Substitutions in a minibinder against a SWIM zinc finger protein

The surface covered by this binder lies on a SWIM zinc finger protein from Actinoplanes and takes in helix, strand and loop. The target sequence, which may be one domain of the protein, was: MAVLIDVAAFRGSVPAEITEAAERLLDLGDVADPEPVGGGARAVVTDGASRFEPWVGVVDRAFTGDCDCPADPGDDGLCVHAVAVALAAFEDGIRFAAAGIPHGEDTTEPGRADLRRAAEALDPRELTGLVIEQALRDPLFAARLLDAGAERSGD

The starting design, a helical minibinder of 66 residues, was: SRRRALSYMSIILHLEDQIEELEASGDDEELLREAEEFLEDNQEKLDEAIEKDPEIREMWEAKRAA

Modelled complex:
């Protein structure tokens, strides 16, 4: 299990003017399909006539972006495109893993694609059983499960 | 840089809150230890940044006061 970082910590690390510009990209629908990748997130960002695919996450104890745009600051912060990806990812429930343990142990965690592949390989009855076991262990998950079930049934 | 220092600061504040929650719950001692170690590392990075640019200390004091 890895230390996970939430949107409040992220917003506190970014100057307001950059956040405002990123939110305008989100409002225009210019950030598509954030996916969890490498403990952070990646998405396609359209900015005018240009198209970028930034990654954002935590590297060496700080929020870091990797974007091919001309304004990418590298290790010196986050470009507007990386910020937009982070905000979109948090809205989708993606959380950033803190990178590494300080004394060198790597913890590999499964990504969204690994989990999807495993779940799709299971028989529906086996999958239902796993979901029930988790819900009995975790009341917040149970509440989410019950809410989702009620929405499907129309109640 | 000052932008990286903002990340150190925000992550420190987040980890402090998370550690308080983990201590109160007592549910996951390994996660608590990992959070404490990550907090310590972030504080070291922030201290190094402050030494290079004293204005970062003012930024940190303002952020903690908010």
């Amino acid at each position: 299990m890895a230390v996970l970082i939430d949107v409040a910590a992220f917003r506190g690390s970014v100057p307001a003017e950059i956040t405002e510009a990123a939110e305008r990209l989100l409002d225009l629908g210019d950030v598509a399909d954030p996916e969890p990748v490498g403990g952070g997130a990646r998405a396609v960002v359209t900015d005018g006539a240009s198209r970028f695919e930034p990654w954002v996450g935590v590297v060496d104890r700080a929020f870091t972006g990797d974007c091919d745009c001309p304004a990418d600051p590298g290790d010196d912060g986050l470009c507007v495109h990386a910020v937009a990806v982070a905000l979109a990812a948090f809205e989708d429930g993606i959380r950033f893993a803190a990178a590494g343990i300080p004394h060198g142990e790597d913890t590999t965690e499964p990504g969204r694609a690994d989990l999807r592949r495993a779940a799709e390989a299971l028989d529906p009855r086996e999958l239902t059983g796993l979901v029930i076991e988790q819900a009995l262990r975790d009341p917040l998950f149970a509440a989410r499960l019950l809410d989702a079930g009620a929405e499907r049934s129309g109640d | 840089s000052r932008r990286r220092a903002l990340s150190y600061m925000s992550i420190i504040l987040h980890l402090e809150d998370q550690i308080e929650e983990l201590e109160a719950s007592g549910d996951d001692e390994e996660l608590l230890r990992e959070a404490e170690e990550f907090l310590e590392d972030n504080q070291e990075k922030l201290d190094e940044a402050i030494e290079k640019d004293p204005e970062i200390r003012e930024m940190w004091e303002a952020k903690r006061a908010a």

Nothing was tested at the bench, so all structures and binding effects here are predictions. The starting design could not be placed on the target with confidence. Each mutant was built from and compared with the reference, the best design up to that point. Substitutions always refer to the binder.

I11M/N42D was predicted to bind better than the start and became the reference. The binder now had a defined position, with M11 of helix 1 against target I5 and D42 of helix 2 in a salt bridge with target R61. A flexible hydrophobic side chain and a complementary charge plausibly suited these partners, though neither was tested alone.

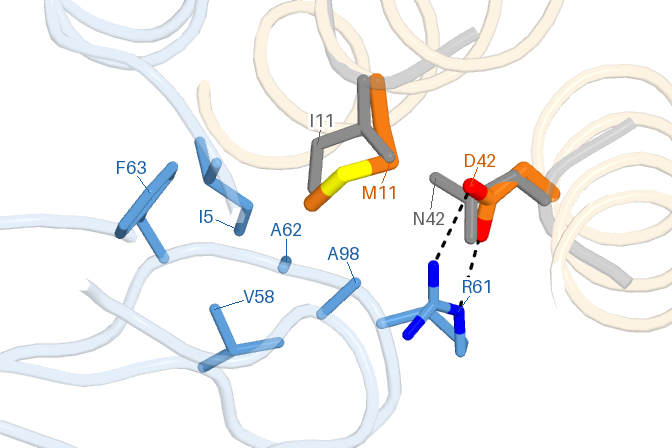
I11M/N42D near target I5 and R61, with old side chains in gray, new ones in orange and target residues in blue. Throughout, dashed lines are the polar contacts of just the one model drawn; the text counts only contacts that most of the models share.

D42L/K45Q was expected to be a weaker binder. In helix 2, D42 had paired with target R61 and K45 with target D60. L42 only grazed R61, and Q45 still lay against it but lost the bridge to D60. New contacts elsewhere apparently did not make up for the neutralized charges.

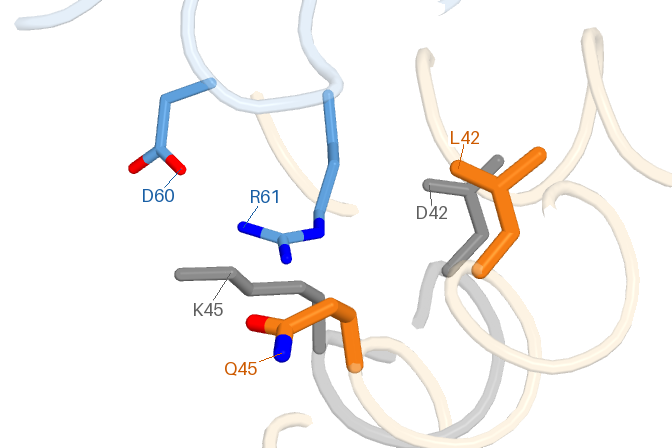
D42L/K45Q beside target D60 and R61.

With Y8E/K45I, binding was predicted to be much worse. Y8 of helix 1 and K45 had both rested against target R61, and the mutant had no reliable placement. Removing an aromatic ring along with the partner of target D60 probably outweighed any attraction between glutamate and the arginine.

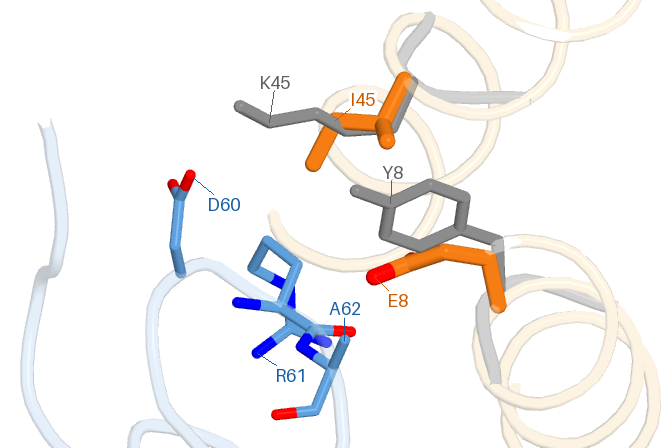
Y8E/K45I, overlaid on the reference pose, near target D60 and R61.

L31F/E34F was expected to be a far weaker binder. From helix 2, L31 had covered target M1, A2 and V3, and E34 had met V3. The mutant could not be docked convincingly, perhaps because the rings were too bulky to fit there.

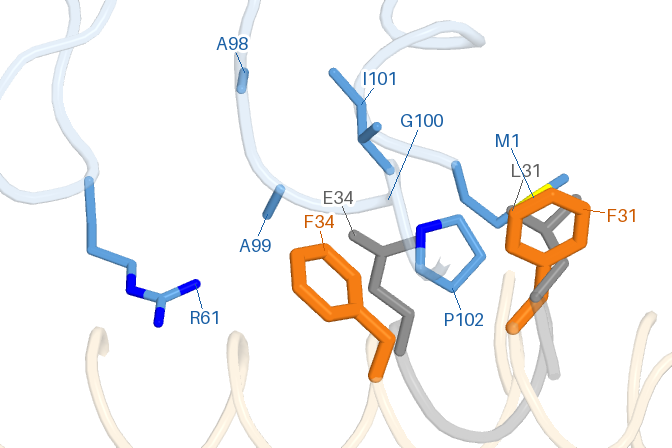
L31F/E34F with target M1, R61 and A98 to P102.

The prediction for S1R/Y8F was worse binding. At the binder's tip, S1 had hydrogen-bonded to target D76, and R1 made a backbone hydrogen bond to the same residue. F8 lay against target R61 as the tyrosine had. Such similar contacts left the decline unexplained.

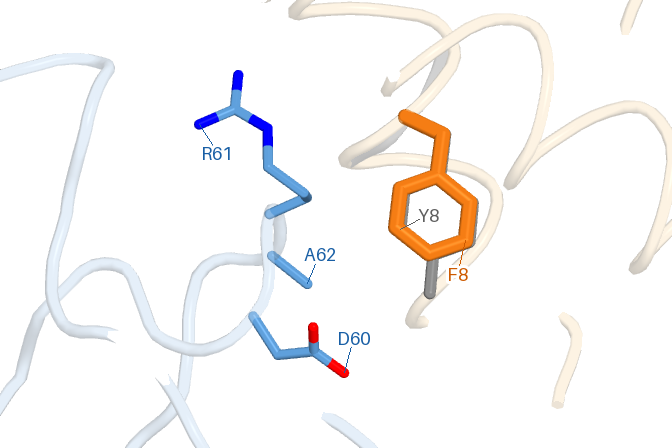
Y8F beside target D60, R61 and A62.

H14I/K63A was predicted to bind much worse. H14 of helix 1 had hydrogen-bonded to the backbone of target L4 and touched target I5, D6 and A9, while K63 of helix 3 had bonded to the backbone of target G12. Neither new side chain could donate such a bond, and isoleucine lacked a flat ring. Any of these losses might explain why the placement became uncertain.

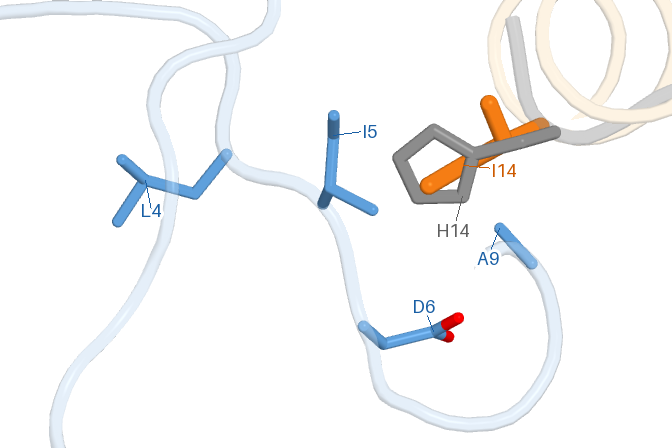
H14I among target L4, I5, D6 and A9.

Q18F/D42Y was expected to be a much weaker binder. Q18 of helix 1 had only brushed target V3 and L4, whereas D42 had held the salt bridge to target R61. No dependable complex emerged. Losing that charge was a likely cause, although either ring could have crowded the interface.

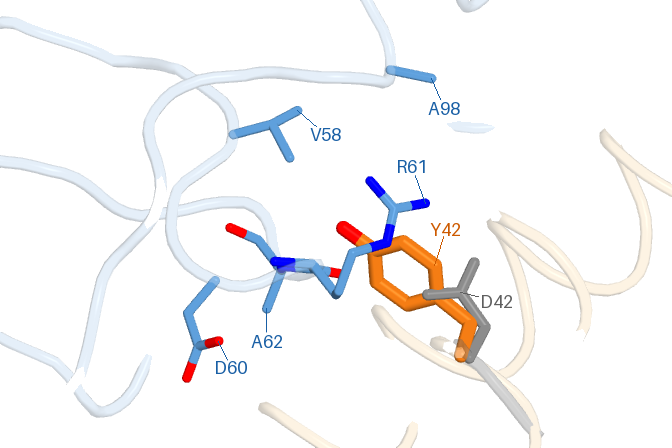
D42Y, overlaid on the reference pose, near target D60, R61 and A62.

For L6H/D42E, far worse binding was predicted, with no settled position on the target. L6 of helix 1 had rested on target S13 and P15, where a more polar histidine might fit poorly. Glutamate kept the charge that had paired with target R61 but added length, so charge at 42 alone did not secure the interface.

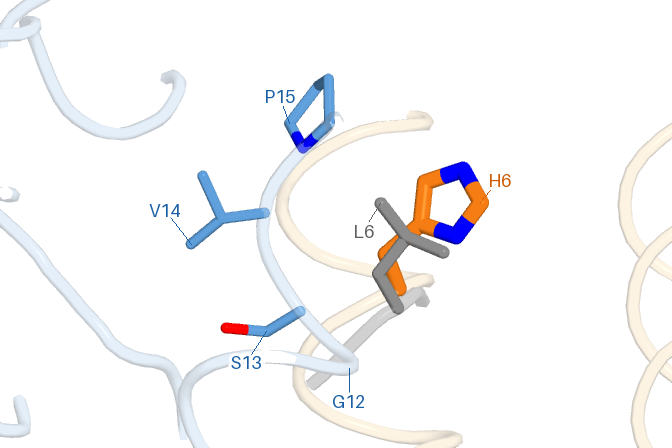
L6H beside target G12, S13, V14 and P15.

E34R/K45E was predicted to bind much worse. E34 had touched target V3, and K45 had bridged to target D60. With both charges reversed, the binder's position was unresolved. In the old arrangement E45 would have faced another acid, which suggested repulsion.

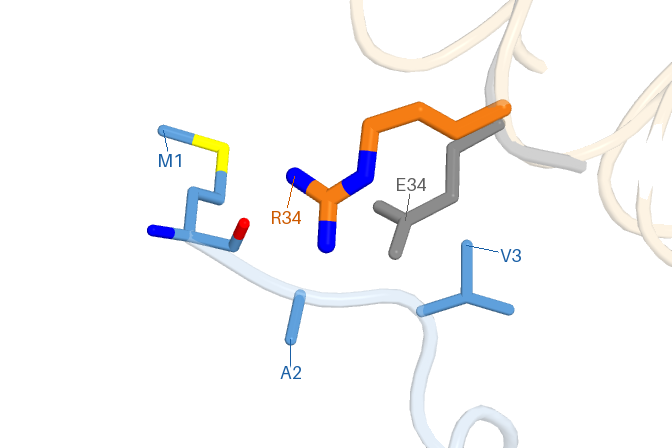
E34R, overlaid on the reference pose, near target M1, A2 and V3.

R3N/D17E was expected to be a stronger binder and became the reference. In helix 1, R3 had skimmed target S13, I18, P73 and D76 to L78, whereas N3 hydrogen-bonded to the backbone of target D76. Position 17 made no lasting contact before or after. A short amide with a definite partner may have served better than a long, loose arginine, though it was not tested separately.

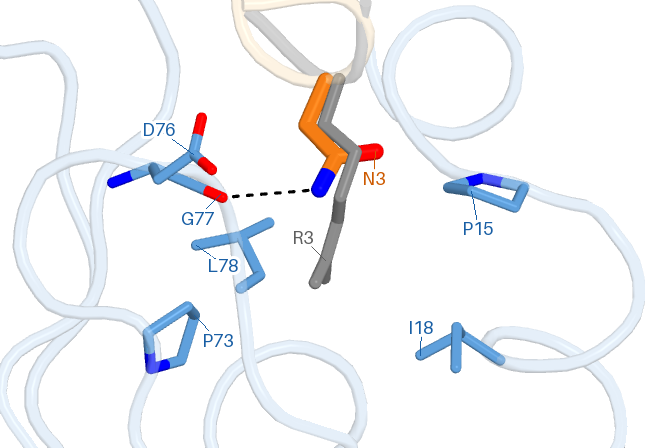
R3N near target P15, I18, P73 and D76 to L78.

M11V/K63T was predicted to bind far worse, and its placement was unreliable. M11 had reached target I5 and V58, and K63 the backbone of target G12. Both replacements were shorter and branched near the backbone, so they probably fell short. The start, with branched isoleucine at 11, had also lacked a clear position.

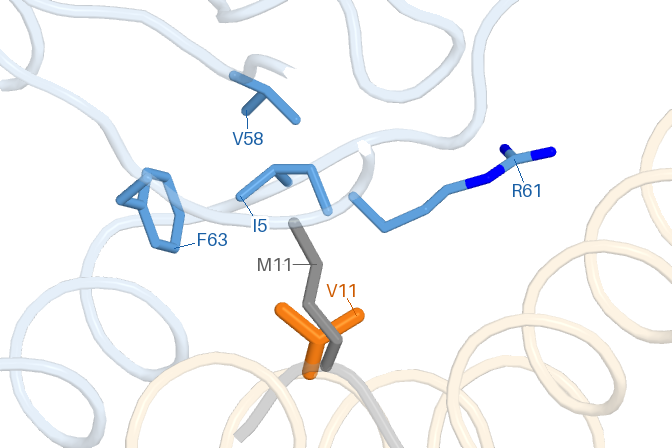
M11V near target I5, V58, R61 and F63.

R4H/L15I was expected to be a much weaker binder. R4 of helix 1 had formed a salt bridge with target D60, bonded to the backbones of target D60 and D75, and touched target A62. H4 kept A62 and D75 but lost D60, and binder S1 lost its bond to target D76. Position 15 stayed marginal to the interface, so the loss of arginine's reach and charge seemed the likelier cause.

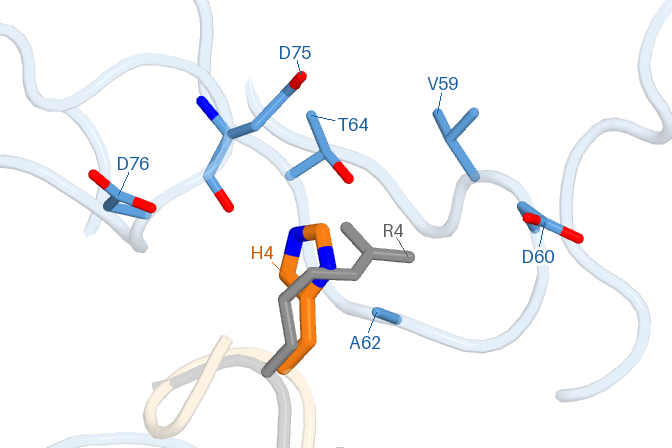
R4H among target D60, A62, D75 and D76.

S1P/R4V was predicted to bind far worse. Proline removed the hydroxyl of S1, which had bonded to target D76, and valine could not replace the polar links from R4 to target D60 and D75. No credible complex remained, consistent with the binder's first residues acting as an anchor.

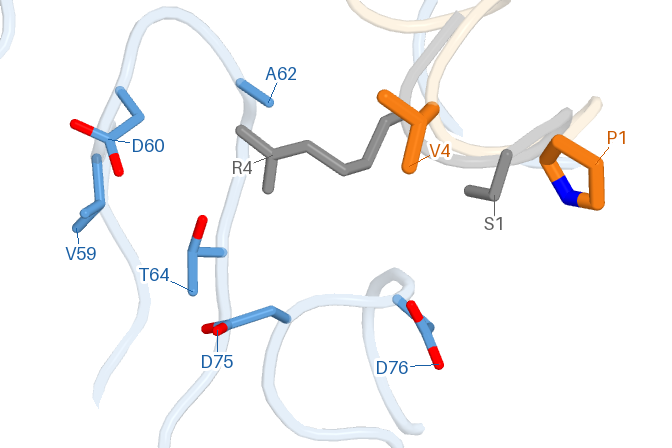
S1P/R4V near target D60, A62, D75 and D76.

Better binding was predicted for H14F/E29P, which became the reference. F14 gave up histidine's hydrogen bond to target L4 but lay across target V3, L4, I5, D6 and A9, a broader patch than before. Position 29 in helix 2 had no persistent target contact in either form. Set beside the isoleucine mutant, this suggested that a flat ring mattered more than the hydrogen bond, although both results involved another substitution.

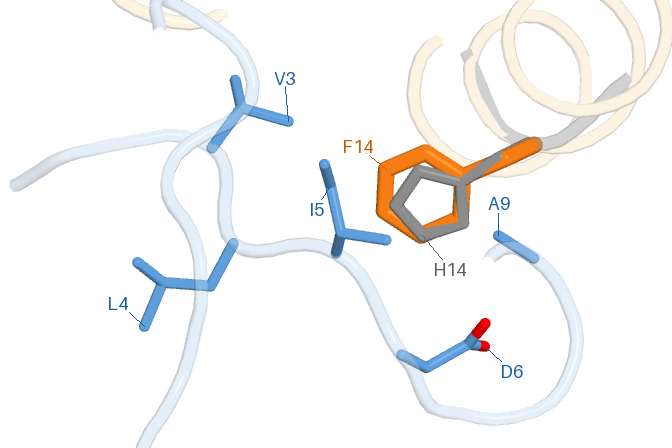
H14F with target V3, L4, I5, D6 and A9.

S10P/L31R was expected to be a far weaker binder, and it could not be positioned with confidence. S10 had bonded to the backbone of target A9 and sat against target G12 and S13. Proline lacked its hydroxyl and could have distorted helix 1, while arginine brought a charge to where L31 had covered the nonpolar side chains of target M1 to V3.

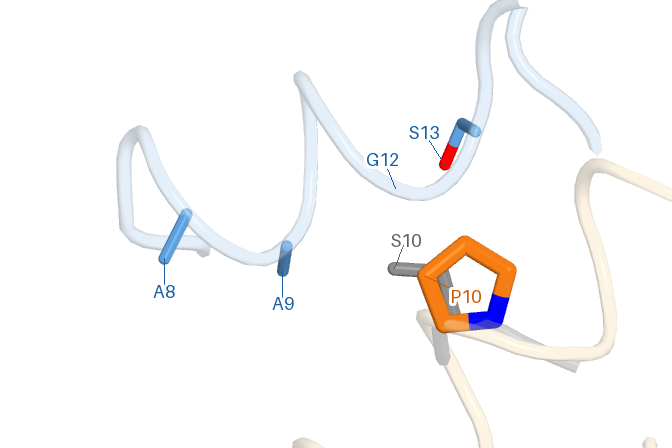
S10P, overlaid on the reference pose, near target A8, A9, G12 and S13.

L6W/L15R was predicted to bind much worse. L6 had fitted against target S13 and P15, and L15, also in helix 1, had lightly touched target V3 and R61. The mutant had no trustworthy placement. Tryptophan may have been too large, or the new arginine may have been repelled by R61.

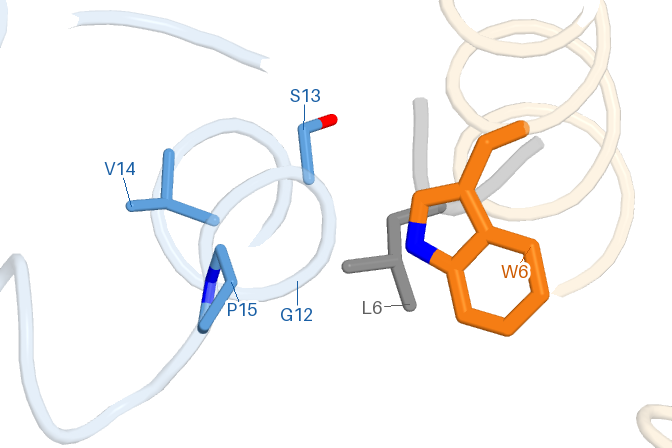
L6W beside target G12, S13, V14 and P15.

L6E/D41E was expected to be a weaker binder. E6 kept leucine's contact with target S13 but lost target P15. In helix 2, E41 touched target R61 as D41 had, but came close to the like charge of target D60. Both lost nonpolar contact and repulsion could have contributed.

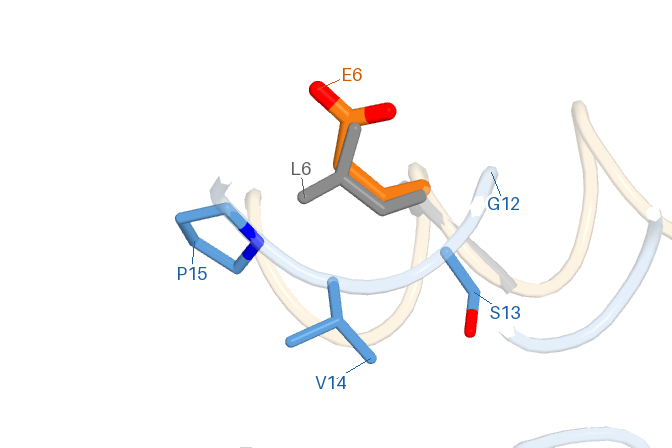
L6E beside target G12, S13, V14 and P15.

The best design overall carried R3N/I11M/H14F/D17E/E29P/N42D. It was predicted to bind far better than the start, with a confidently modelled interface. Its sequence was: SRNRALSYMSMILFLEEQIEELEASGDDPELLREAEEFLEDDQEKLDEAIEKDPEIREMWEAKRAA

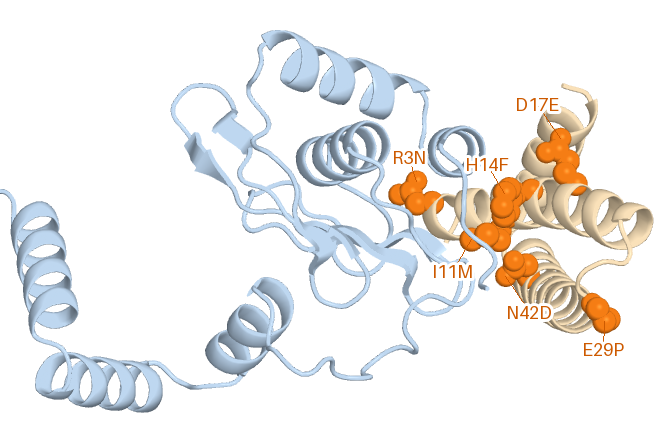
The final complex, with the target in pale blue, the binder in pale orange and side chains that differ from the start as orange spheres.

The predictions favored fitted hydrophobic side chains along the target's N-terminal stretch: leucine at binder position 31 over target M1 to V3, an aromatic ring at 14 over V3 to D6 and A9, methionine at 11 against I5, and leucine at 6 against S13 and P15. Around target D60 and R61 they favored complementary charges, with binder R4 and K45 pairing with D60 and binder D42 with R61, flanked by Y8, F38 and D41. Hydrogen bonds completed the interface, from binder S1 and N3 to target D76, S7 to target F63, S10 to target A9 and K63 to target G12.

Because substitutions came in pairs, these preferences remain inferences. The predictions argued against removing or reversing the paired charges, lengthening the acids at 41 and 42, shortening the side chains at 11 and 63, placing proline at 10, and putting bulky or polar residues at 6 and 31.